The target, a DUF3768 domain-containing protein from Alphaproteobacteria, poses a mixed chemical problem. Two loop residues, P31 and W32, form a greasy patch that needs nonpolar cover, while the neighbouring strands and loops carry charges of both signs: D37, E49, E55, D56 and E65 against R63 and R79. A binder must bury the first without leaving the second unpaired. All structures, contacts and outcomes described here were computed; none was measured in the laboratory.

Target sequence: MSLAADLAEAARDEMERACTLAWRQLRELTPWGDTFDGFSPGGREVSFERSYLWEDEPGGDIRVEVHVYEPENYEAGIRLTRVIKRETV

The starting binder was an 88-residue minibinder that met this site with helices 2 and 3. Helix 2 covered the P31/W32 patch with D23, M27 and L30. Helix 3 supplied F46, L47, R49, Q50, R53, Y54, H57 and K61, a mixture of nonpolar, polar and basic side chains. Each variant below was compared with the parent, the best design up to that point.

Starting binder sequence: MEEEAMELILQVREIVREMGDEDAEAMAMLAESMLRGGVEPKPIKFLARQATRYMEHRAEKIDTPEAYEVVGLLKALADTLEEMEKAQ

Predicted complex (target, then binder):
């Protein structure tokens, strides 16, 4: 598996995990983030950075970003973005 | 390099305070507290990267010179902390 394909799959998997949280749970993390180490599907050591950002205004939709990279090559990592809409009644 | 990192943090703090960005100011204040407290460069570097993403997204919305300047300073901070980490 190519590096790019491997990192993209890792980012996709992590995005799905992050987005299992409901908007109310994500709200408590926004506008902060976290980081952790792990392994890609291809067996590479990688680091994950998750960012939670207000898409437009505070308290509204939340932009979830996942950046996966090899520790020695941060800039060449893969970043995915997904917007989680605020629940409406 | 610690002095350079502190200088960058204080410049960010000053600008984001003038911008009225309470979240960015909180991030800068935390980075300052961590560095003064002797925290290792690595966790401060990750905070700088998170703040960079925060400010990059905000800069796209408000499109002011100040916002882009903060992005540049935060990237420089992360780079400085990376070099400090490698020197250990």
């Amino acid at each position: 598996m190519s590096l790019a394909a491997d990192l993209a799959e890792a980012a996709r998997d992590e995005m799905e995990r992050a987005c299992t949280l409901a908007w109310r749970q994500l709200r408590e993390l926004t506008p902060w983030g976290d980081t952790f180490d792990g392994f890609s599907p291809g067996g590479r050591e990688v680091s994950f950075e998750r960012s939670y950002l207000w898409e437009d205004e505070p308290g509204g939709d939340i932009r979830v970003e996942v950046h996966v990279y090899e520790p020695e090559n941060y800039e060449a990592g893969i970043r995915l973005t997904r917007v989680i809409k605020r629940e409406t009644v | 390099m610690e002095e350079e990192a502190m200088e960058l943090i204080l410049q960010v703090r000053e600008i984001v305070r003038e911008m009225g960005d309470e979240d960015a100011e909180a991030m800068a204040m935390l980075a300052e507290s961590m560095l003064r407290g002797g925290v290792e460069p690595k966790p401060i570097k990750f905070l700088a990267r998170q703040a960079t993403r925060y400010m990059e997204h905000r800069a796209e919305k408000i499109d002011t010179p100040e916002a882009y300047e903060v992005v540049g300073l935060l990237k420089a901070l992360a780079d400085t902390l990376e070099e400090m980490e490698k020197a250990q």

## M27K/E82Q

Binder M27, on helix 2, rested against target P31 and W32; E82, on helix 4, had no steady target contact. Judged against the parent, the variant's predicted hold on the target was far looser, and the parent was kept. K27 still touched P31 and W32 and gained an H-bond to the P31 backbone, but binder H57 lost its contacts with L53 and the W54 backbone. A likely reason is that a charged side chain suited the nonpolar patch poorly.

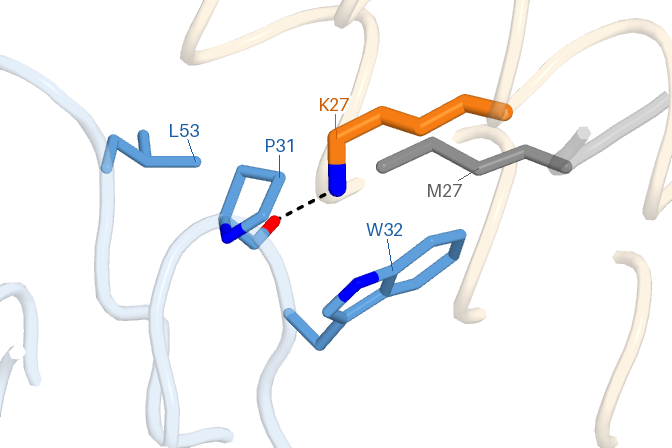
Binder M27K, with the old side chain in gray, the new one in orange and target residues P31, W32 and L53 in blue. In every panel, a dashed line is a polar contact in that particular model; a bond that most other predictions lack is treated as absent in the text.

## K42S/H57Y

Both sites lay on helix 3. K42 made only light contact with target D37, while H57 packed on L53 and R63 and H-bonded to the backbone of W54 and E55. Predicted effect on affinity, K42S/H57Y: strongly detrimental; the parent stood. S42 had no steady contact. Y57 packed on W54, E55 and R63 but kept only the E55 backbone bond. The lost polar contact at W54 may have contributed, as may the lost positive charge near D37.

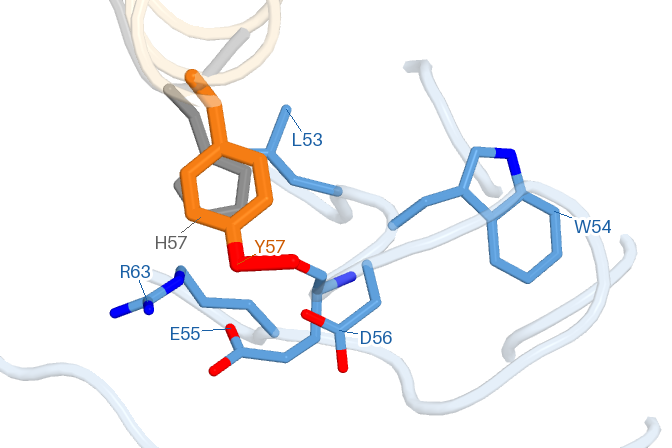
Binder H57Y, with target residues L53, W54, E55, D56 and R63.

## K42N/R53H

K42 again offered its light contact with D37. R53, mid-helix 3, formed a salt bridge with target E65, although it also sat near the like charge of R79. Our model suggested that K42N/R53H strongly hindered recognition of the target, so the parent was retained. N42 made no steady contact. H53 H-bonded to E49, Y74 and R79, but the salt bridge to E65 was gone, and its loss probably outweighed the new bonds.

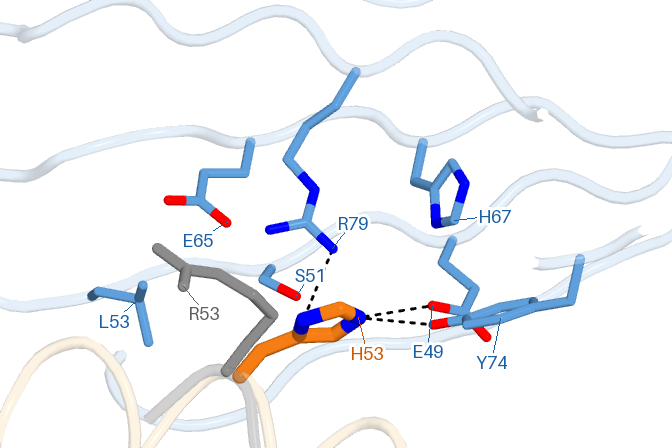
Binder R53H, with target residues E49, S51, L53, E65, H67, Y74 and R79.

## D23Y/M27S

These helix 2 residues sat one turn apart, D23 against P31 and M27 against both P31 and W32. In the D23Y/M27S variant, the predicted bond with the target was far weaker than in the parent, which remained in place. Y23 still packed on P31, whereas S27 had no steady contact. Serine is small and polar, so the likely cost was lost nonpolar cover over W32, though the pair was not separated.

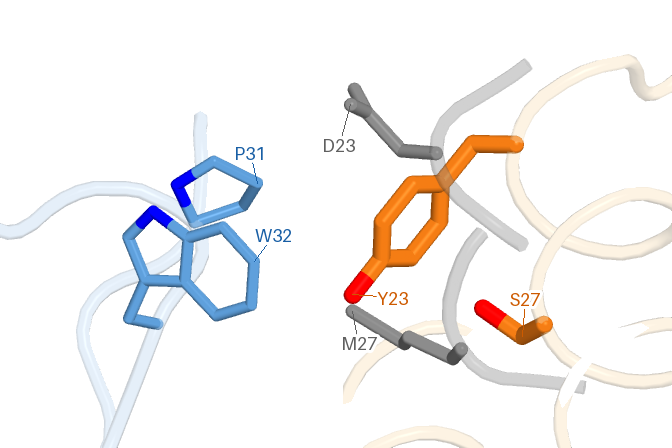
Binder D23Y and M27S, with target residues P31 and W32.

## Q50H/V71I

Q50, on helix 3, packed on target G33 and H-bonded to S51. V71, on helix 4, had no steady contact. Predicted affinity for the Q50H/V71I variant went up, and it became the new parent. H50 kept the S51 bond, added one to the P31 backbone and packed on W32; I71 still touched nothing on the target. Histidine's aromatic ring, able to stack and H-bond at once, plausibly suited this mixed spot, but V71I was not tested alone.

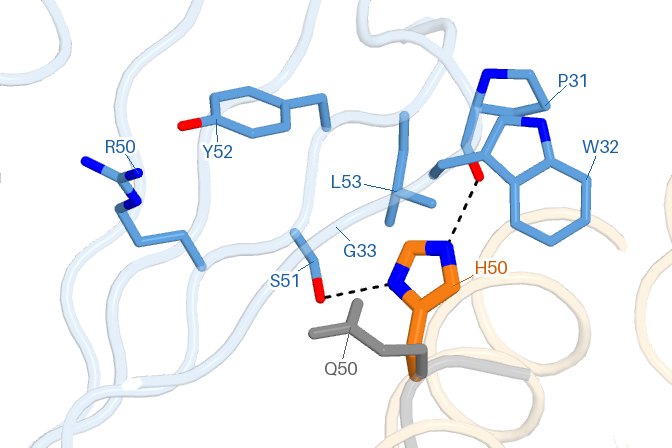
Binder Q50H, with target residues P31, W32, G33, R50, S51, Y52 and L53.

## R53Q/E82Q

R53 held its salt bridge with E65, and E82 grazed target P71. The R53Q/E82Q variant showed greatly reduced predicted binding to the target, and the parent was unchanged. Q53 touched S51, L53, E65 and R79 only lightly, and Q82 had no steady contact. Glutamine is polar but uncharged, so it could not replace the charge pairing with E65, the likeliest source of the loss.

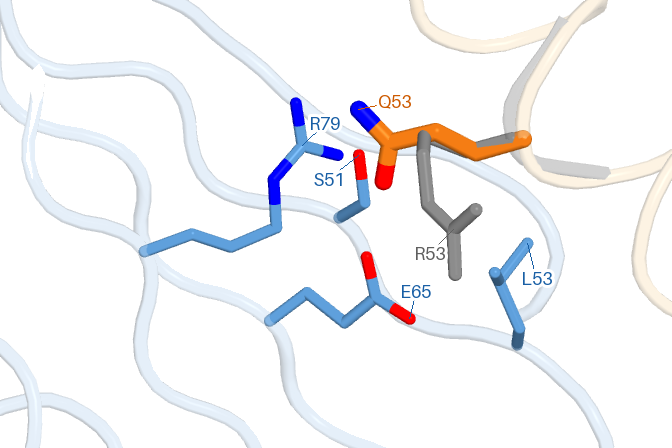
Binder R53Q, with target residues S51, L53, E65 and R79.

## V12A/E82Q

V12, on helix 1, had no steady target contact, and E82 again only grazed P71. Judged against the parent, the V12A/E82Q variant's predicted hold on the target was firmer, and both substitutions were carried forward. Neither A12 nor Q82 had a steady contact, so the interface does not explain the gain, nor does it show which substitution mattered.

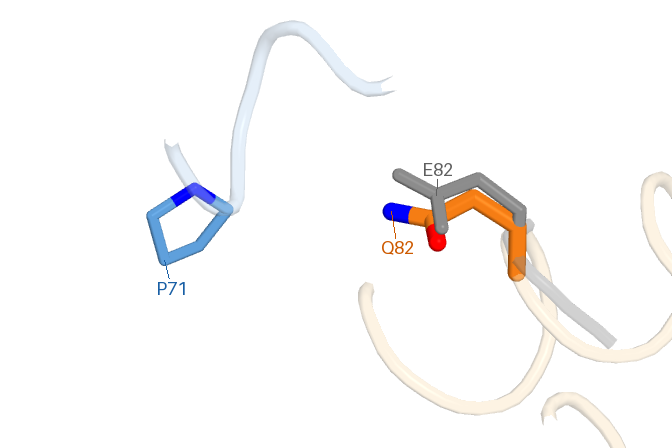
Binder E82Q, with target residue P71.

## H57R/K86L

H57 H-bonded to the backbone of W54 and E55, packed on E55 and R63, and H-bonded to R63. K86, on helix 4, lightly touched E72. Predicted effect on affinity, H57R/K86L: essentially none, so the parent was kept. R57 formed a salt bridge with E55 and kept that residue's backbone bond, but lost the one to W54 and lay close to the like charge of R63. These gains and losses may have cancelled. L86 had no steady contact.

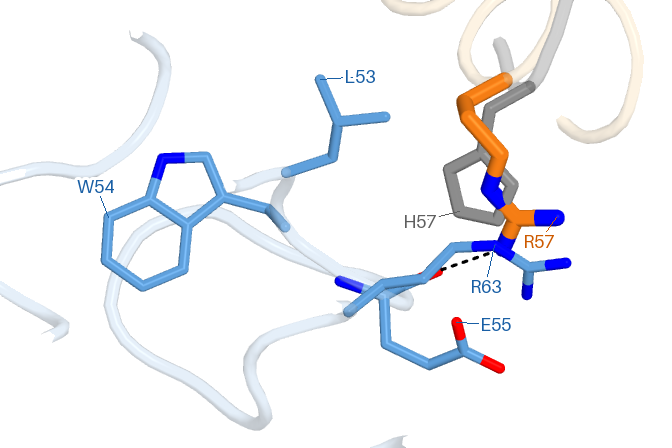
Binder H57R, with target residues L53, W54, E55 and R63.

## R53M/K61Q

R53 paired with E65. K61, near the end of helix 3, packed on D56 and H-bonded to the backbone of E55 and D56. Our model suggested that R53M/K61Q strongly hindered recognition of the target; the parent stayed. M53 and Q61 made only light contacts. Two positive charges facing acidic residues had been removed together, which probably explains the drop without dividing it between them.

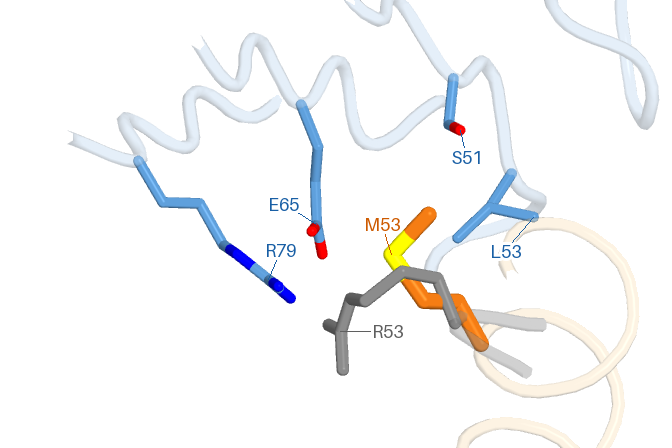
Binder R53M, with target residues S51, L53, E65 and R79.

## D23N/L30A

On helix 2, D23 packed on P31 and L30 on W32. In the D23N/L30A variant, the predicted bond with the target was weaker than in the parent, which was retained. N23 still met P31 and A30 still met W32, so the list of contacts barely changed. Alanine's smaller side chain probably covered less of the tryptophan, but a contribution from D23N cannot be excluded.

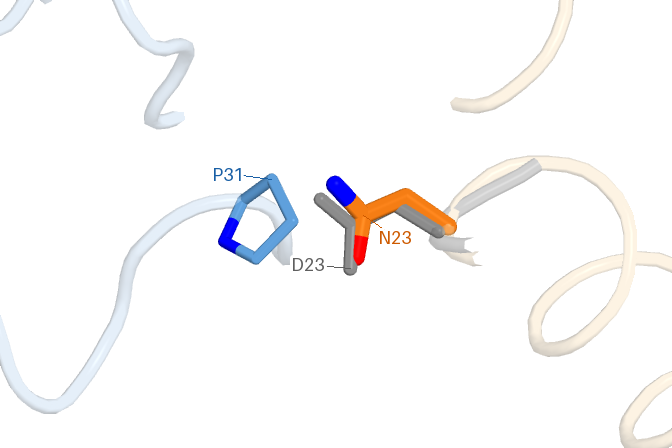
Binder D23N, with target residue P31.

## M27W/F46W

M27 covered P31 and W32; F46, early in helix 3, packed on G33, D34, T35 and E49. Predicted affinity for the M27W/F46W variant went down sharply, and the parent remained. W27 reached L53 as well, and W46 added W32 and H-bonds to the backbone of D34 and R50. Yet binder A26, Y54 and H57 each lost a contact. The extra bulk may have disturbed the fit of its neighbours.

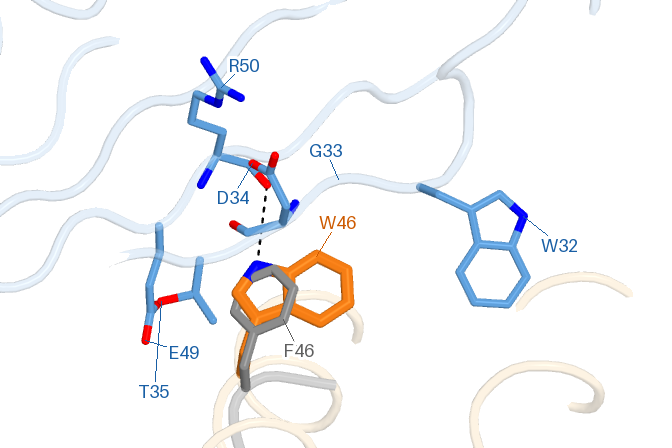
Binder F46W, with target residues W32, G33, D34, T35, E49 and R50.

## F46L/R53Y

F46 spanned G33, D34, T35 and E49, and R53 paired with E65. The F46L/R53Y variant showed greatly reduced predicted binding to the target, leaving the parent in place. L46 touched only T35. Y53 H-bonded to E49, H67 and Y74 and packed on R79, but gave up the salt bridge. Loss of aromatic surface at 46 and of charge at 53 are both plausible causes.

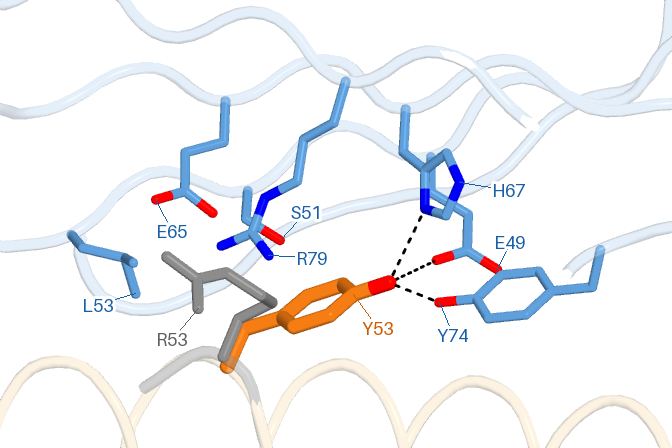
Binder R53Y, with target residues E49, S51, L53, E65, H67, Y74 and R79.

## M27G/R49Q

M27 lay on P31 and W32, while R49, on helix 3, formed a salt bridge with target E49 and packed on Y74. Judged against the parent, the M27G/R49Q variant's predicted hold on the target was far looser; the parent was kept. G27 only brushed W32, and binder A26 and L30 lost that residue too. Q49 packed on Y74 and H-bonded to Y69, without the charge pair. The missing side chain at 27 probably exposed W32, though R49Q may have added to the loss.

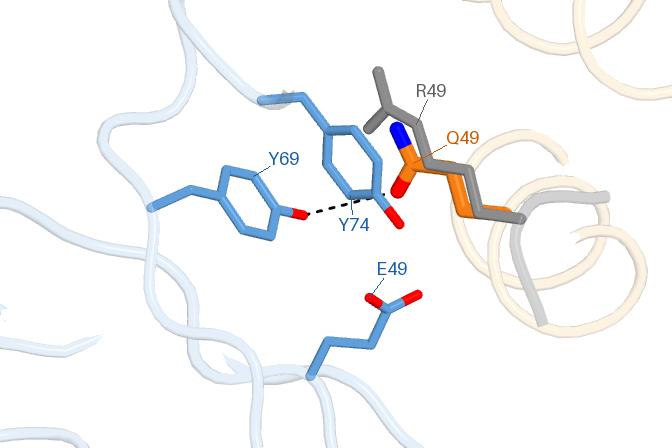
Binder R49Q, with target residues E49, Y69 and Y74.

## R49H/H50Q

R49 paired with target E49 and packed on Y74. Its neighbour H50 packed on W32 and S51 and H-bonded to S51 and the P31 backbone. Predicted effect on affinity, R49H/H50Q: detrimental, and the parent stood. H49 kept an H-bond to E49 and its packing on Y74. Q50 kept S51 and regained G33, but lost W32 and the P31 bond. The loss of the histidine ring's contacts is one likely factor; the weaker charge pairing at 49 is another.

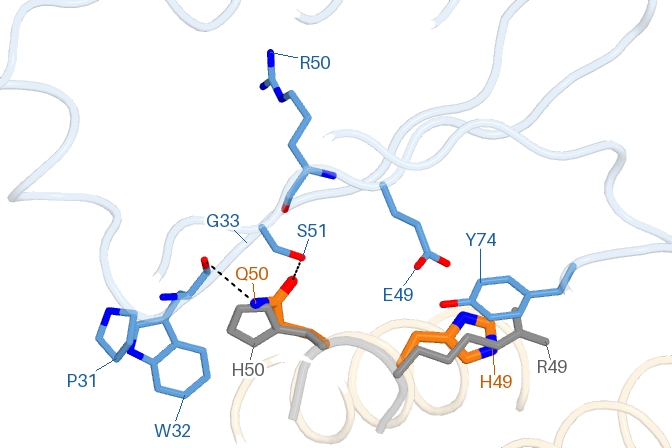
Binder R49H and H50Q, with target residues P31, W32, G33, E49, R50, S51 and Y74.

## M29E/R58E

M29, on helix 2, and R58, on helix 3, had no steady target contact. Our model suggested that M29E/R58E enhanced recognition of the target, and the variant became the new parent. E29 and E58 touched nothing steadily either. Elsewhere, H57 gained packing on L53 and K61 an H-bond to the W54 backbone, but the contacts do not show how the substitutions brought this about.

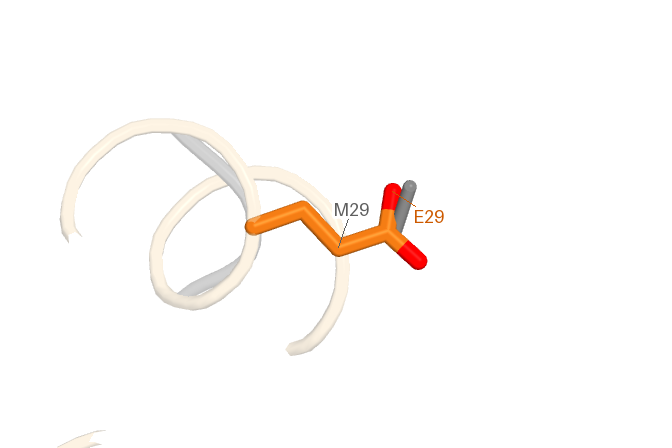
Binder M29E, with no target residue close enough to be drawn.

## H50F/Y54N

H50 made its W32 and S51 contacts and its H-bonds to S51 and the P31 backbone; Y54, one turn on, packed on P31 and L53. In the H50F/Y54N variant, the predicted bond with the target was far weaker than in the parent, which was kept. F50 packed on P31, W32, S51 and L53 but formed no H-bond, and N54 lost P31. Phenylalanine's inability to H-bond and asparagine's smaller, nonaromatic side chain are both likely contributors.

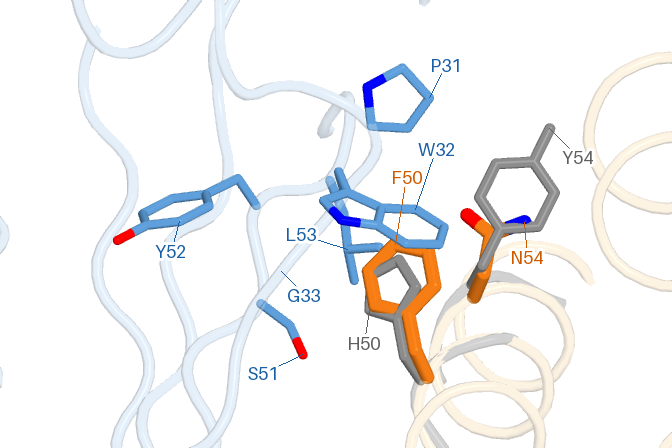
Binder H50F and Y54N, with target residues P31, W32, G33, S51, Y52 and L53.

## The best design and what the site favors

The best design was therefore the M29E/R58E variant, which also carried V12A, Q50H, V71I and E82Q. Its predicted binding was far better than that of the starting binder.

Final binder sequence: MEEEAMELILQAREIVREMGDEDAEAMAELAESMLRGGVEPKPIKFLARHATRYMEHEAEKIDTPEAYEVIGLLKALADTLQEMEKAQ

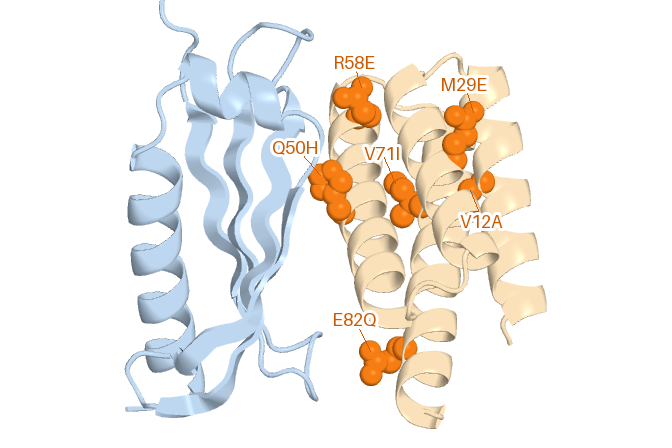
The whole final complex, with the target in pale blue, the binder in pale orange and the side chains that differ from the start as orange spheres.

The predictions favor a nonpolar helix 2 face over P31 and W32. Position 27 favored methionine: lysine, serine, glycine and tryptophan all accompanied large losses, each alongside another substitution. Leucine at 30 looked preferable to alanine, with the same reservation.

On helix 3, position 53 gave the most consistent lesson. Histidine, glutamine, methionine and tyrosine all fared far worse than arginine, which alone paired with E65. E82Q is an unlikely culprit in the glutamine case, since it also occurred in an improved variant. Arginine at 49, facing E49, and lysine at 61, near D56, appear worth keeping, as does lysine at 42, near D37, but none was tested alone.

Position 46 seems to want phenylalanine, neither smaller nor bulkier. Position 50 favors histidine, which combines ring packing with H-bonds, and tyrosine at 54 helps cover P31 and L53. At 57, histidine and arginine were predicted to be about equal, while tyrosine came with a large loss. The pattern to avoid is trading a charge pair for neutral H-bonds, or placing charge, small polar groups or excess bulk against the P31/W32 patch. Some gains came from positions without steady target contact, and those remain unexplained.